The target was an NADPH-dependent FMN reductase-like domain-containing protein from Gammaproteobacteria.

Target sequence: MQAMRDALLDGAGAPEIDDVEARALSPFDAAPEDVLAAEALILMTPENLGYMSGALKDFFDRSYYPCLERTQGKPYALVIRAGTDGTGTRRGVETIVTGLRWRAIQEPLICRGEWRPEFVDQCRELGMLVAAGLEAGVF

Starting minibinder sequence: SKEFRKVLFLIRVLSKYIDGARLFRGFQRRYGLRLTEDEVNSIGSDFSYSSDEDALYVKTKDGVLRFAKESIVRR

A model of the two together, with the target as the first chain:
């Protein structure tokens, strides 16, 4: 998970993109004001017991109602590190963010199975895509 | 120019994910490009850069738009 997080930040920090600041927060430390202040979100979770991490669920439990009707249209990307298929985790997150009316930037990135170096490259590309889109004003 | 090179970089990253019309509407807001509504709506995904002229060429259904570096100013 940490290599993938670092790759997201690395991609979003591409030197050609100088008007976008990317920051990583533990879900336990993130709060509704962080959502309100951000122009876009990248949500990252492992699949634990067929679902999102307890940390991400804790963030949503604390943030859903404070963000409801105040963050509609917020662009987001989703990254899932799954042992098998990730579909239960994807569904769980999408149910919540649909209720919040957040807007998906693209299909979720689901990294399945044994670790592969390609997961790092995919995260770097996603971080770059999100930052580039904000820089260009298209999200 | 720095702003022009940034625009070329953003096109390279975004063009396979974001259609040209949407992308250039963003550029219009961010970089002061002047495009009519018809011009923006006609932009596809066919772009070329001329290093000799330092200019971006954008193919549309009605012809080719040319943007020189002086057309791109940070807002």
């Amino acid at each position: 998970m940490q290599a993938m997080r670092d790759a997201l930040l690395d991609g979003a920090g591409a030197p050609e993109i100088d008007d976008v600041e990317a920051r990583a927060l533990s879900p336990f430390d993130a709060a509704p004001e962080d959502v309100l202040a951000a122009e876009a979100l990248i949500l990252m979770t492992p699949e634990n017991l067929g679902y999102m991490s307890g940390a991400l669920k804790d963030f949503f439990d604390r943030s859903y109602y404070p963000c409801l009707e105040r963050t509609q249209g917020k662009p987001y990307a989703l990254v899932i590190r799954a042992g098998t298929d990730g579909t239960g985790t994807r569904r769980g997150v999408e149910t919540i963010v649909t209720g919040l009316r957040w807007r998906a930037i693209q299909e979720p990135l689901i990294c399945r199975g044994e670790w592969r170096p390609e997961f790092v490259d995919q995260c770097r590309e996603l971080g770059m895509l999100v930052a580039a889109g904000l820089e260009a004003g298209v999200f | 120019s720095k702003e022009f090179r940034k625009v070329l970089f953003l096109i390279r990253v975004l063009s396979k994910y974001i259609d040209g019309a949407r992308l250039f509407r963003g550029f219009q807001r961010r970089y002061g490009l002047r495009l009519t509504e018809d011009e923006v709506n006609s932009i596809g995904s066919d772009f070329s850069y001329s290093s000799d002229e330092d200019a971006l060429y954008v193919k549309t259904k009605d012809g080719v738009l040319r943007f020189a570096k002086e057309s791109i100013v940070r807002r």

All structures and binding effects described here were predicted by computation, and none was measured in a laboratory.

Step 1 made K6D and V13L in the binder's first helix. Lys6 had formed salt bridges with the target's Asp18, Asp19 and Glu135, and Val13 had rested against its Met128 and Ala132. Applied to this binder, the pair was predicted to be neutral for binding, so the starting design remained the baseline. Asp6 touched only target Glu16, and Leu13 only Met128. Binder Lys2 picked up a salt bridge to Glu135, which may have offset the lost charge pairing.

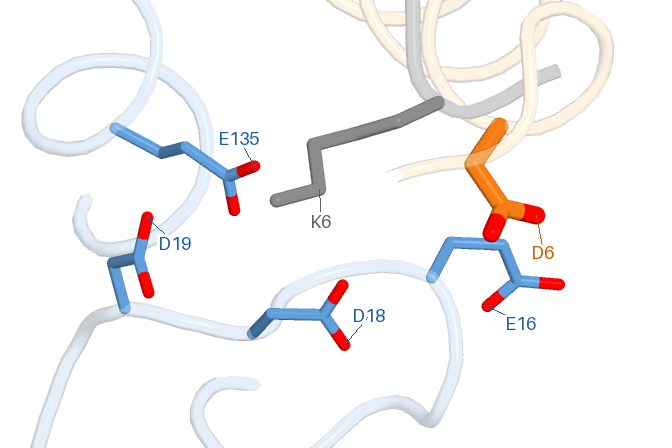
K6D beside target Glu16, Asp18, Asp19 and Glu135, with the old side chain gray, the new one orange and target residues blue. Each close-up shows one of several predicted models, with close polar atoms joined by dashes; some don't hold up in repeat predictions, and the text doesn't count them.

Step 2 combined L10P in the first helix with F27L in the second. Leu10 had lain across the target's Ala132, Glu135 and Ala136, and Phe27 had also met Ala136. The computed result for binding was a large loss relative to the baseline. No reliable bound arrangement emerged. Proline may have disrupted the helix, though the changes were not separated.

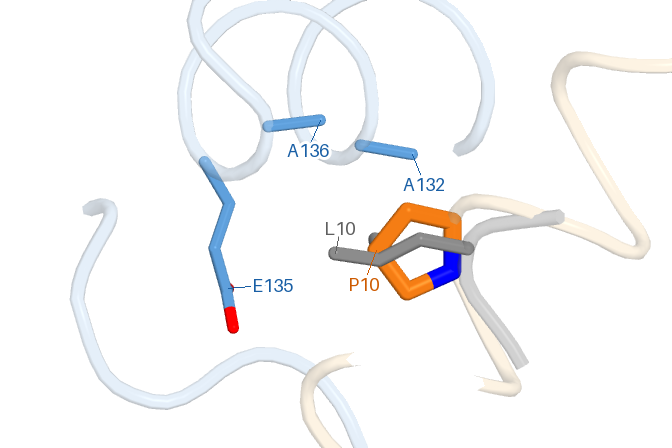
L10P with target Ala132, Glu135 and Ala136.

Step 3 made Y17F and L23F. Tyr17, in the first helix, had leaned on target Leu129, while Leu23, in the second, had grazed target Ala136 and Val138. With both present, the binder's hold was expected to loosen. Phe17 still met Leu129 and Phe23 still brushed Val138, so the contacts offered little explanation.

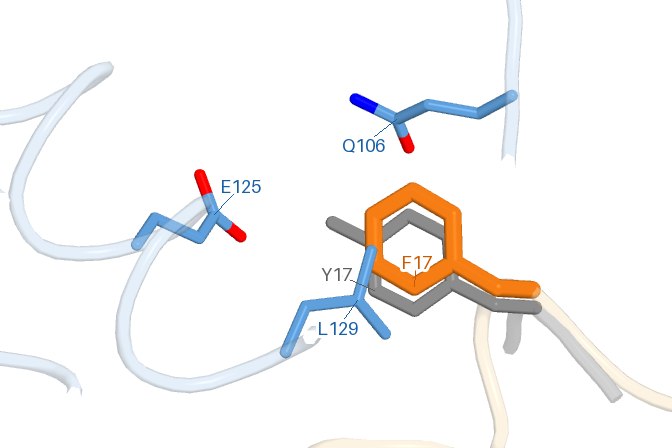
Y17F with target Gln106, Glu125 and Leu129.

Step 4 made L10F and F27A, replacing binder side chains that converged on target Ala136. What they produced in the model was much weaker binding, without a dependable placement of the binder. A ring at position 10 may have been too bulky, or alanine at 27 may have left a gap.

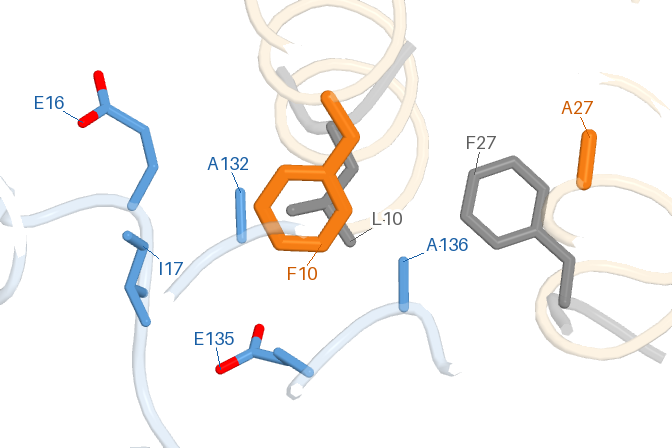
L10F and F27A with target Glu16, Ile17, Ala132, Glu135 and Ala136.

Step 5 paired F27L, at the contact with target Ala136, with V64T on the binder's third strand, where valine had made no lasting target contact. The pair was predicted to benefit binding and entered the baseline. Leu27 kept the Ala136 contact, Thr64 stayed off the target, and binder Tyr17 gained contact with target Glu125. Neither change could be credited alone, but tolerance of Leu27 here pointed to proline as the likelier problem in step 2.

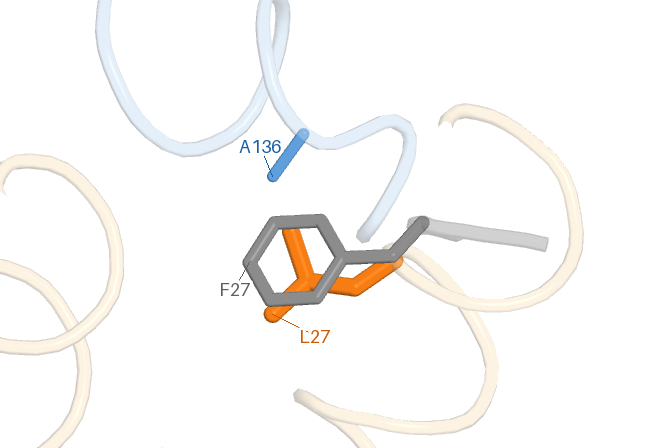
F27L with target Ala136.

Step 6 made L23V and G26I in the second helix, where Leu23 had skimmed target Val138 and Gly26 had just reached target Ala136 and Gly137. Modelled binding came out about level with the baseline, which was retained. Val23 lost contact and Ile26 settled on Ala136. Binder Phe9, Val13 and Tyr17 gained contacts while Leu10 lost target Glu135 and Ala136, suggesting an even trade.

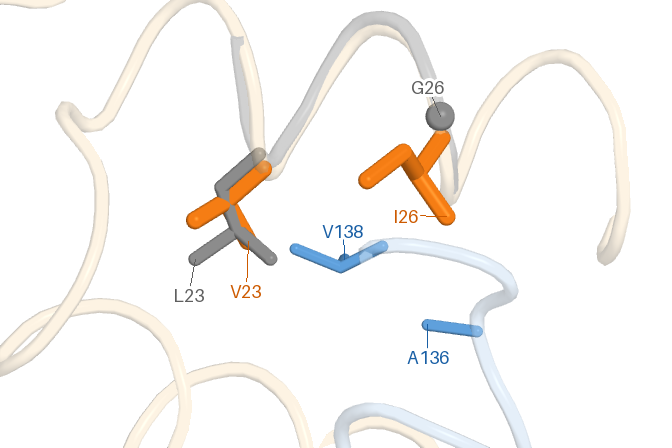
G26I and L23V with target Ala136 and Val138, the old binder overlaid on the new pose.

Step 7 made F9N and R22L. Phe9, in the first helix, had nestled against the target's Glu16, Ile17 and Met128, and Arg22, in the second, had sat near its like-charged Arg103. With these changes, the predicted hold loosened sharply. Asn9 kept only Glu16, Leu22 met target Val138, and binder Lys2 lost its salt bridge to Asp18. Losing the ring's nonpolar contacts probably outweighed any relief from repulsion.

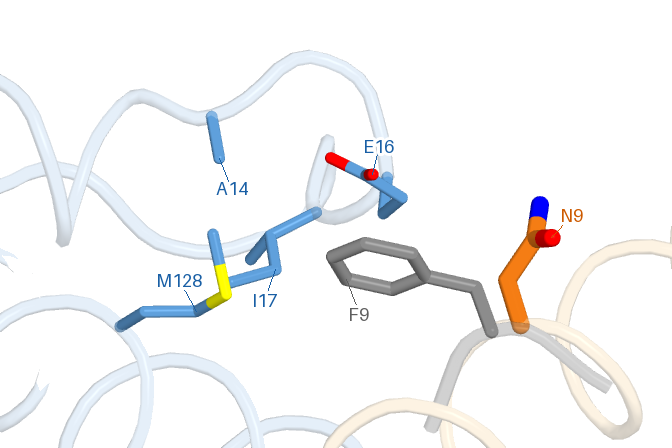
F9N with target Ala14, Glu16, Ile17 and Met128.

Step 8 combined Y17F with I18W in the adjoining loop. Tyr17 had touched target Leu129 and hydrogen-bonded to Glu125, while Ile18 had lightly met target Val138 and Phe139. The changes produced weaker predicted binding. Phe17 kept its packing but lost the hydrogen bond, and Trp18 spread over target Ile105, Leu129, Gly133, Val138 and Phe139. Broader contact was therefore not enough. The loss of the hydroxyl, shared with step 3, was a plausible but untested cause.

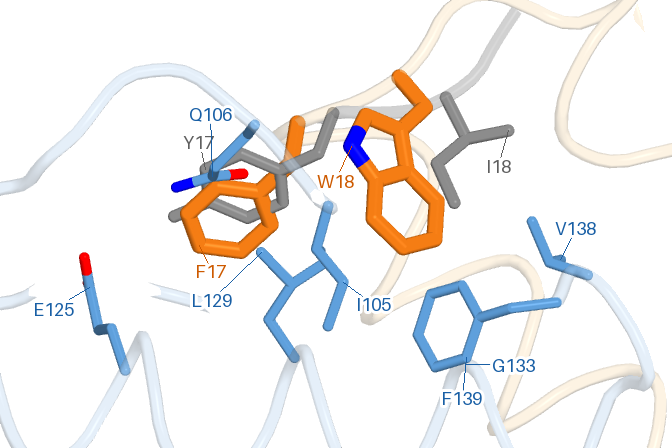
I18W and Y17F with target Ile105, Glu125, Leu129, Gly133, Val138 and Phe139.

Step 9 made L10Y and Y31R. Leu10 had covered target Ala132, Glu135 and Ala136, and Tyr31, in the second helix, had grazed Glu135. The pair was predicted to be highly detrimental to binding. Both new residues hydrogen-bonded to Glu135, but Tyr10 left Ala132, and binder Lys6 and Arg30 lost contacts. As in step 4, a ring at position 10 may have fitted poorly against the target helix.

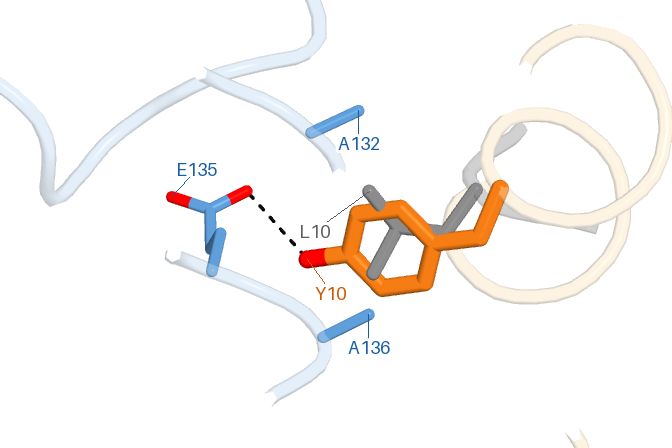
L10Y with target Ala132, Glu135 and Ala136.

Step 10 made K6D and L10E, replacing the lysine that bridged the target's acidic cluster and the leucine over its Ala132 and Ala136. Computed binding fell far below the baseline, and the complex could not be modelled with confidence. Since step 1 had tolerated K6D, a further acid facing target Glu135, in place of a nonpolar contact, was the likely difficulty.

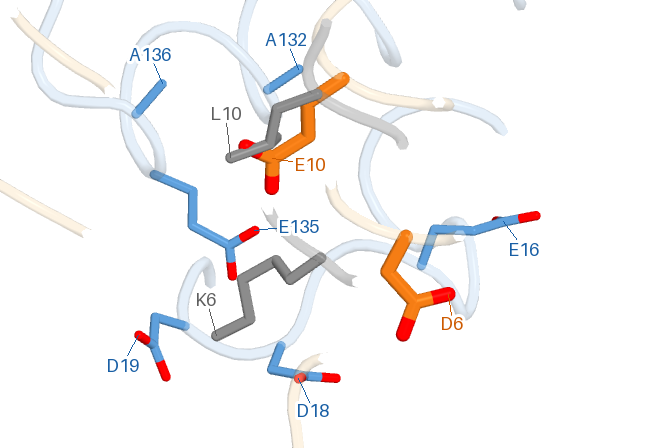
K6D and L10E with target Glu16, Asp18, Asp19, Ala132, Glu135 and Ala136.

Step 11 made K6Y and Y17L. Lys6 had paired with target Asp18, Asp19 and Glu135, and Tyr17 had engaged target Glu125 and Leu129. With both replaced, the hold was expected to slacken greatly. The binder's position was too uncertain to read contacts from, although giving up polar interactions toward both ends of the first helix could account for the loss.

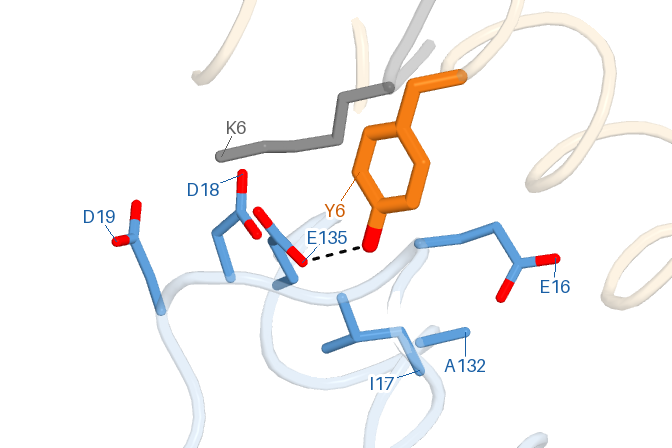
K6Y with target Glu16, Ile17, Asp18, Asp19, Ala132 and Glu135.

Step 12 made R5E in the first helix and E37D in the third. Neither original residue had consistently touched the target. What the changes produced was tighter predicted binding, and both were carried forward. The new residues also stayed clear of the target, so direct contacts did not explain the gain.

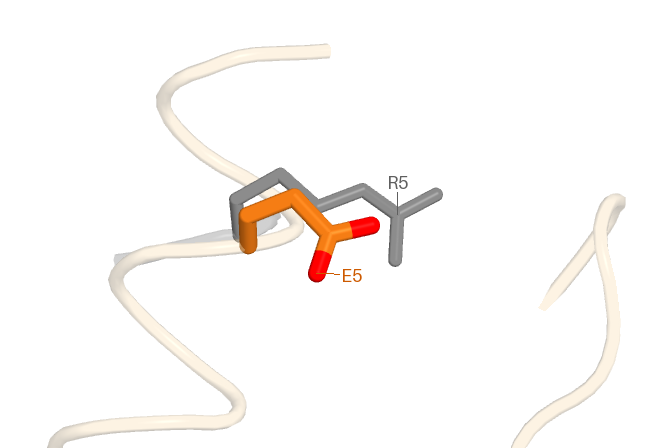
R5E, with no target residue near enough to be drawn.

Step 13 made Y17V and R30Y. Tyr17 had engaged target Glu125 and Leu129, while Arg30, in the second helix, had hydrogen-bonded to the target backbone at Leu134 and Glu135. The pair was predicted to harm binding. Val17 retained only Leu129, and Tyr30 lay against target Ala136 and Gly137. Packing apparently did not make up for the hydrogen bonds lost at the two sites.

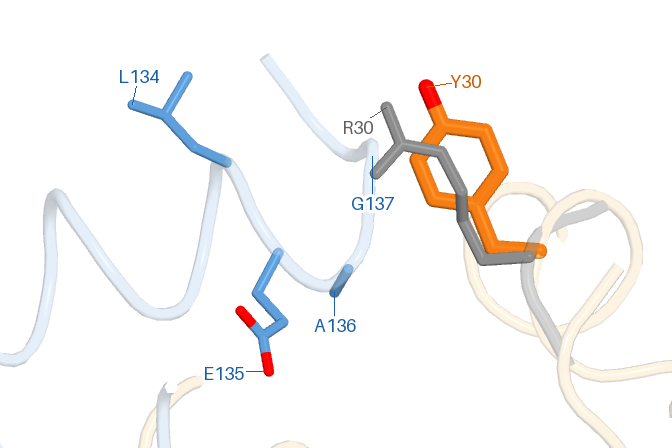
R30Y with target Leu134, Glu135, Ala136 and Gly137.

Step 14 made R22Q and R30L. Arg22 had bonded to the backbone of target Val138 near Arg103, and Arg30 to that of Leu134 and Glu135. The modelled result was a loss of binding relative to the baseline. Gln22 preserved the Val138 bond without the like charge, whereas Leu30 merely rested on target Ala136 and Gly137. Together with step 13, this suggested that Arg30 mattered as a hydrogen-bond donor to carbonyls at the end of the target helix.

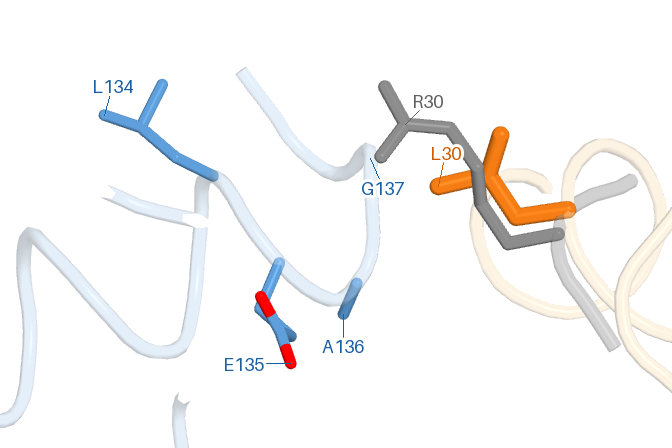
R30L with target Leu134, Glu135, Ala136 and Gly137.

Step 15 made F9K and L23V. Phe9 had contacted target Glu16, Ile17 and Met128, and Leu23 had brushed target Ala136 and Val138. With this pair in place, the predicted hold weakened severely. Val23 still grazed Val138, but Lys9 kept only Glu16, and binder Arg22 and Arg30 lost bonds to the backbone at Val138 and Leu134, respectively. Echoing step 7, position 9 seemed to need a nonpolar side chain despite the nearby acids.

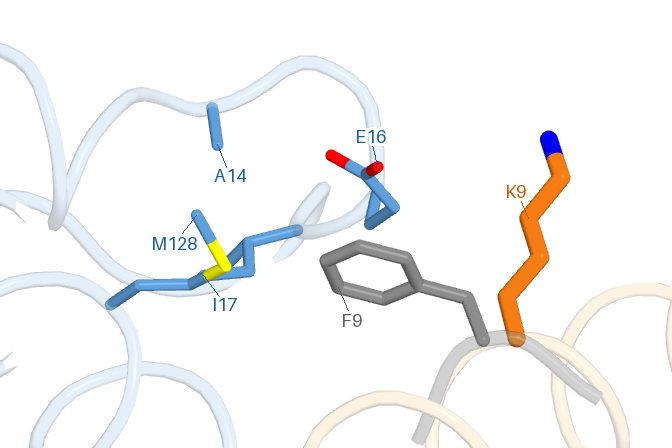
F9K with target Ala14, Glu16, Ile17 and Met128.

Step 16 made L10K and L23I. Leu10 had spanned target Ala132, Glu135 and Ala136, with Leu23 at the fringe of Ala136 and Val138. The changes yielded weaker computed binding. Ile23 remained marginal. Lys10 formed a salt bridge with Glu135 and bonded to the backbone of target Glu16, but left both alanines, while binder Lys6 lost Asp19 and Glu135. The new charge pair appeared to displace an existing one at the expense of nonpolar packing.

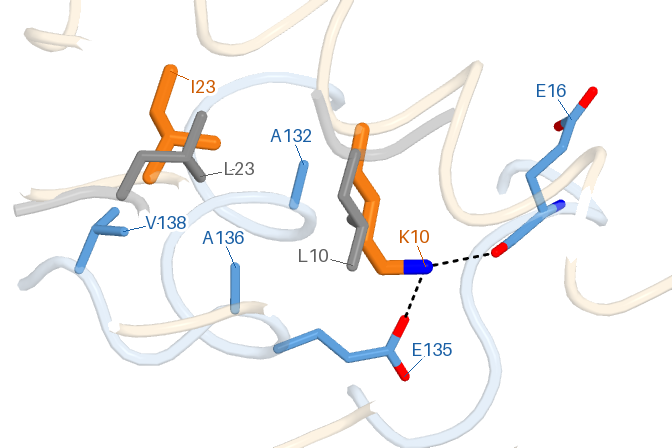
L10K and L23I with target Glu16, Ala132, Glu135, Ala136 and Val138.

Step 17 made G26A and Y49F. Gly26 had faintly touched target Ala136, Gly137 and Val138, and Tyr49, on the first strand, had made no stable target contact. The pair was predicted to improve binding and joined the baseline. Ala26 sat against Val138, while Phe49 stayed off the target. The added methyl may have filled a small gap and steadied the second helix, though its effect was not isolated.

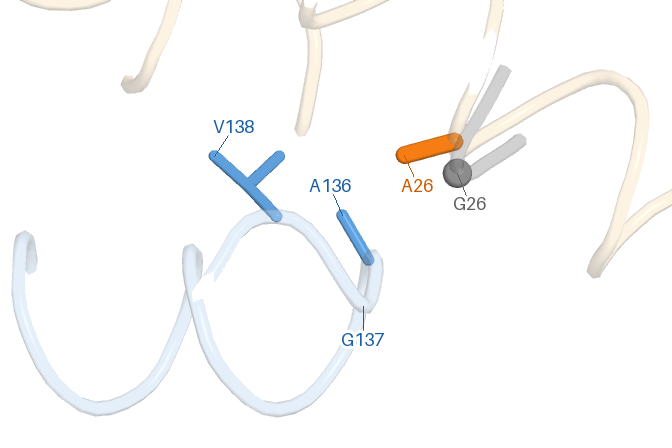
G26A with target Ala136, Gly137 and Val138.

The best design overall carried R5E, G26A, F27L, E37D, Y49F and V64T. It was predicted to bind far better than the starting design, with a confidently modelled interface.

Final sequence: SKEFEKVLFLIRVLSKYIDGARLFRALQRRYGLRLTDDEVNSIGSDFSFSSDEDALYVKTKDGTLRFAKESIVRR

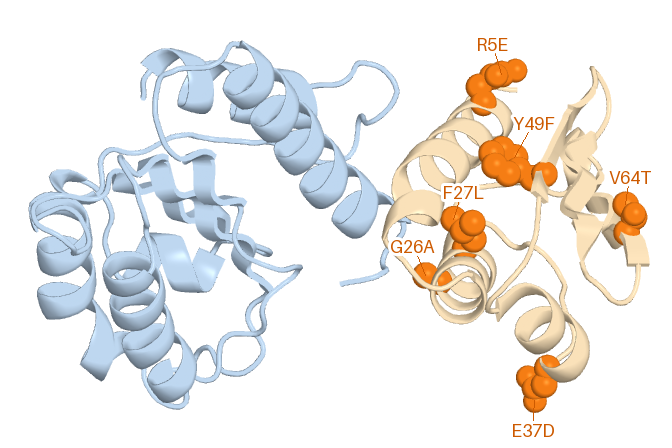
The whole final complex, with the target pale blue, the binder pale orange and side chains that differ from the start as orange spheres.

The predictions favored a nonpolar face on the binder's first helix, with Phe9 against target Ile17 and Met128, and Leu10 over target Ala132 and Ala136, supported by binder Val13 and Leu14. Polar contacts bordered that face. Binder Lys2, Lys6 and Arg74 met the acidic cluster of Asp18, Asp19 and Glu135, although Lys6 was replaceable in one pairing. Binder Tyr17 offered a hydroxyl to target Glu125, and Arg30 donated hydrogen bonds to the target backbone at Leu134 and Glu135. Binder Ile18, Arg22 and a small Ala26 gathered around target Val138.

The predictions disfavored variants with polar residues at binder position 9, with proline, aromatic or charged residues at 10, or without hydrogen-bonding side chains at 17 and 30. Because changes always came in pairs, these preferences remained inferences. Every predicted gain left those central residues intact and came from changes at the edge of the interface or away from it.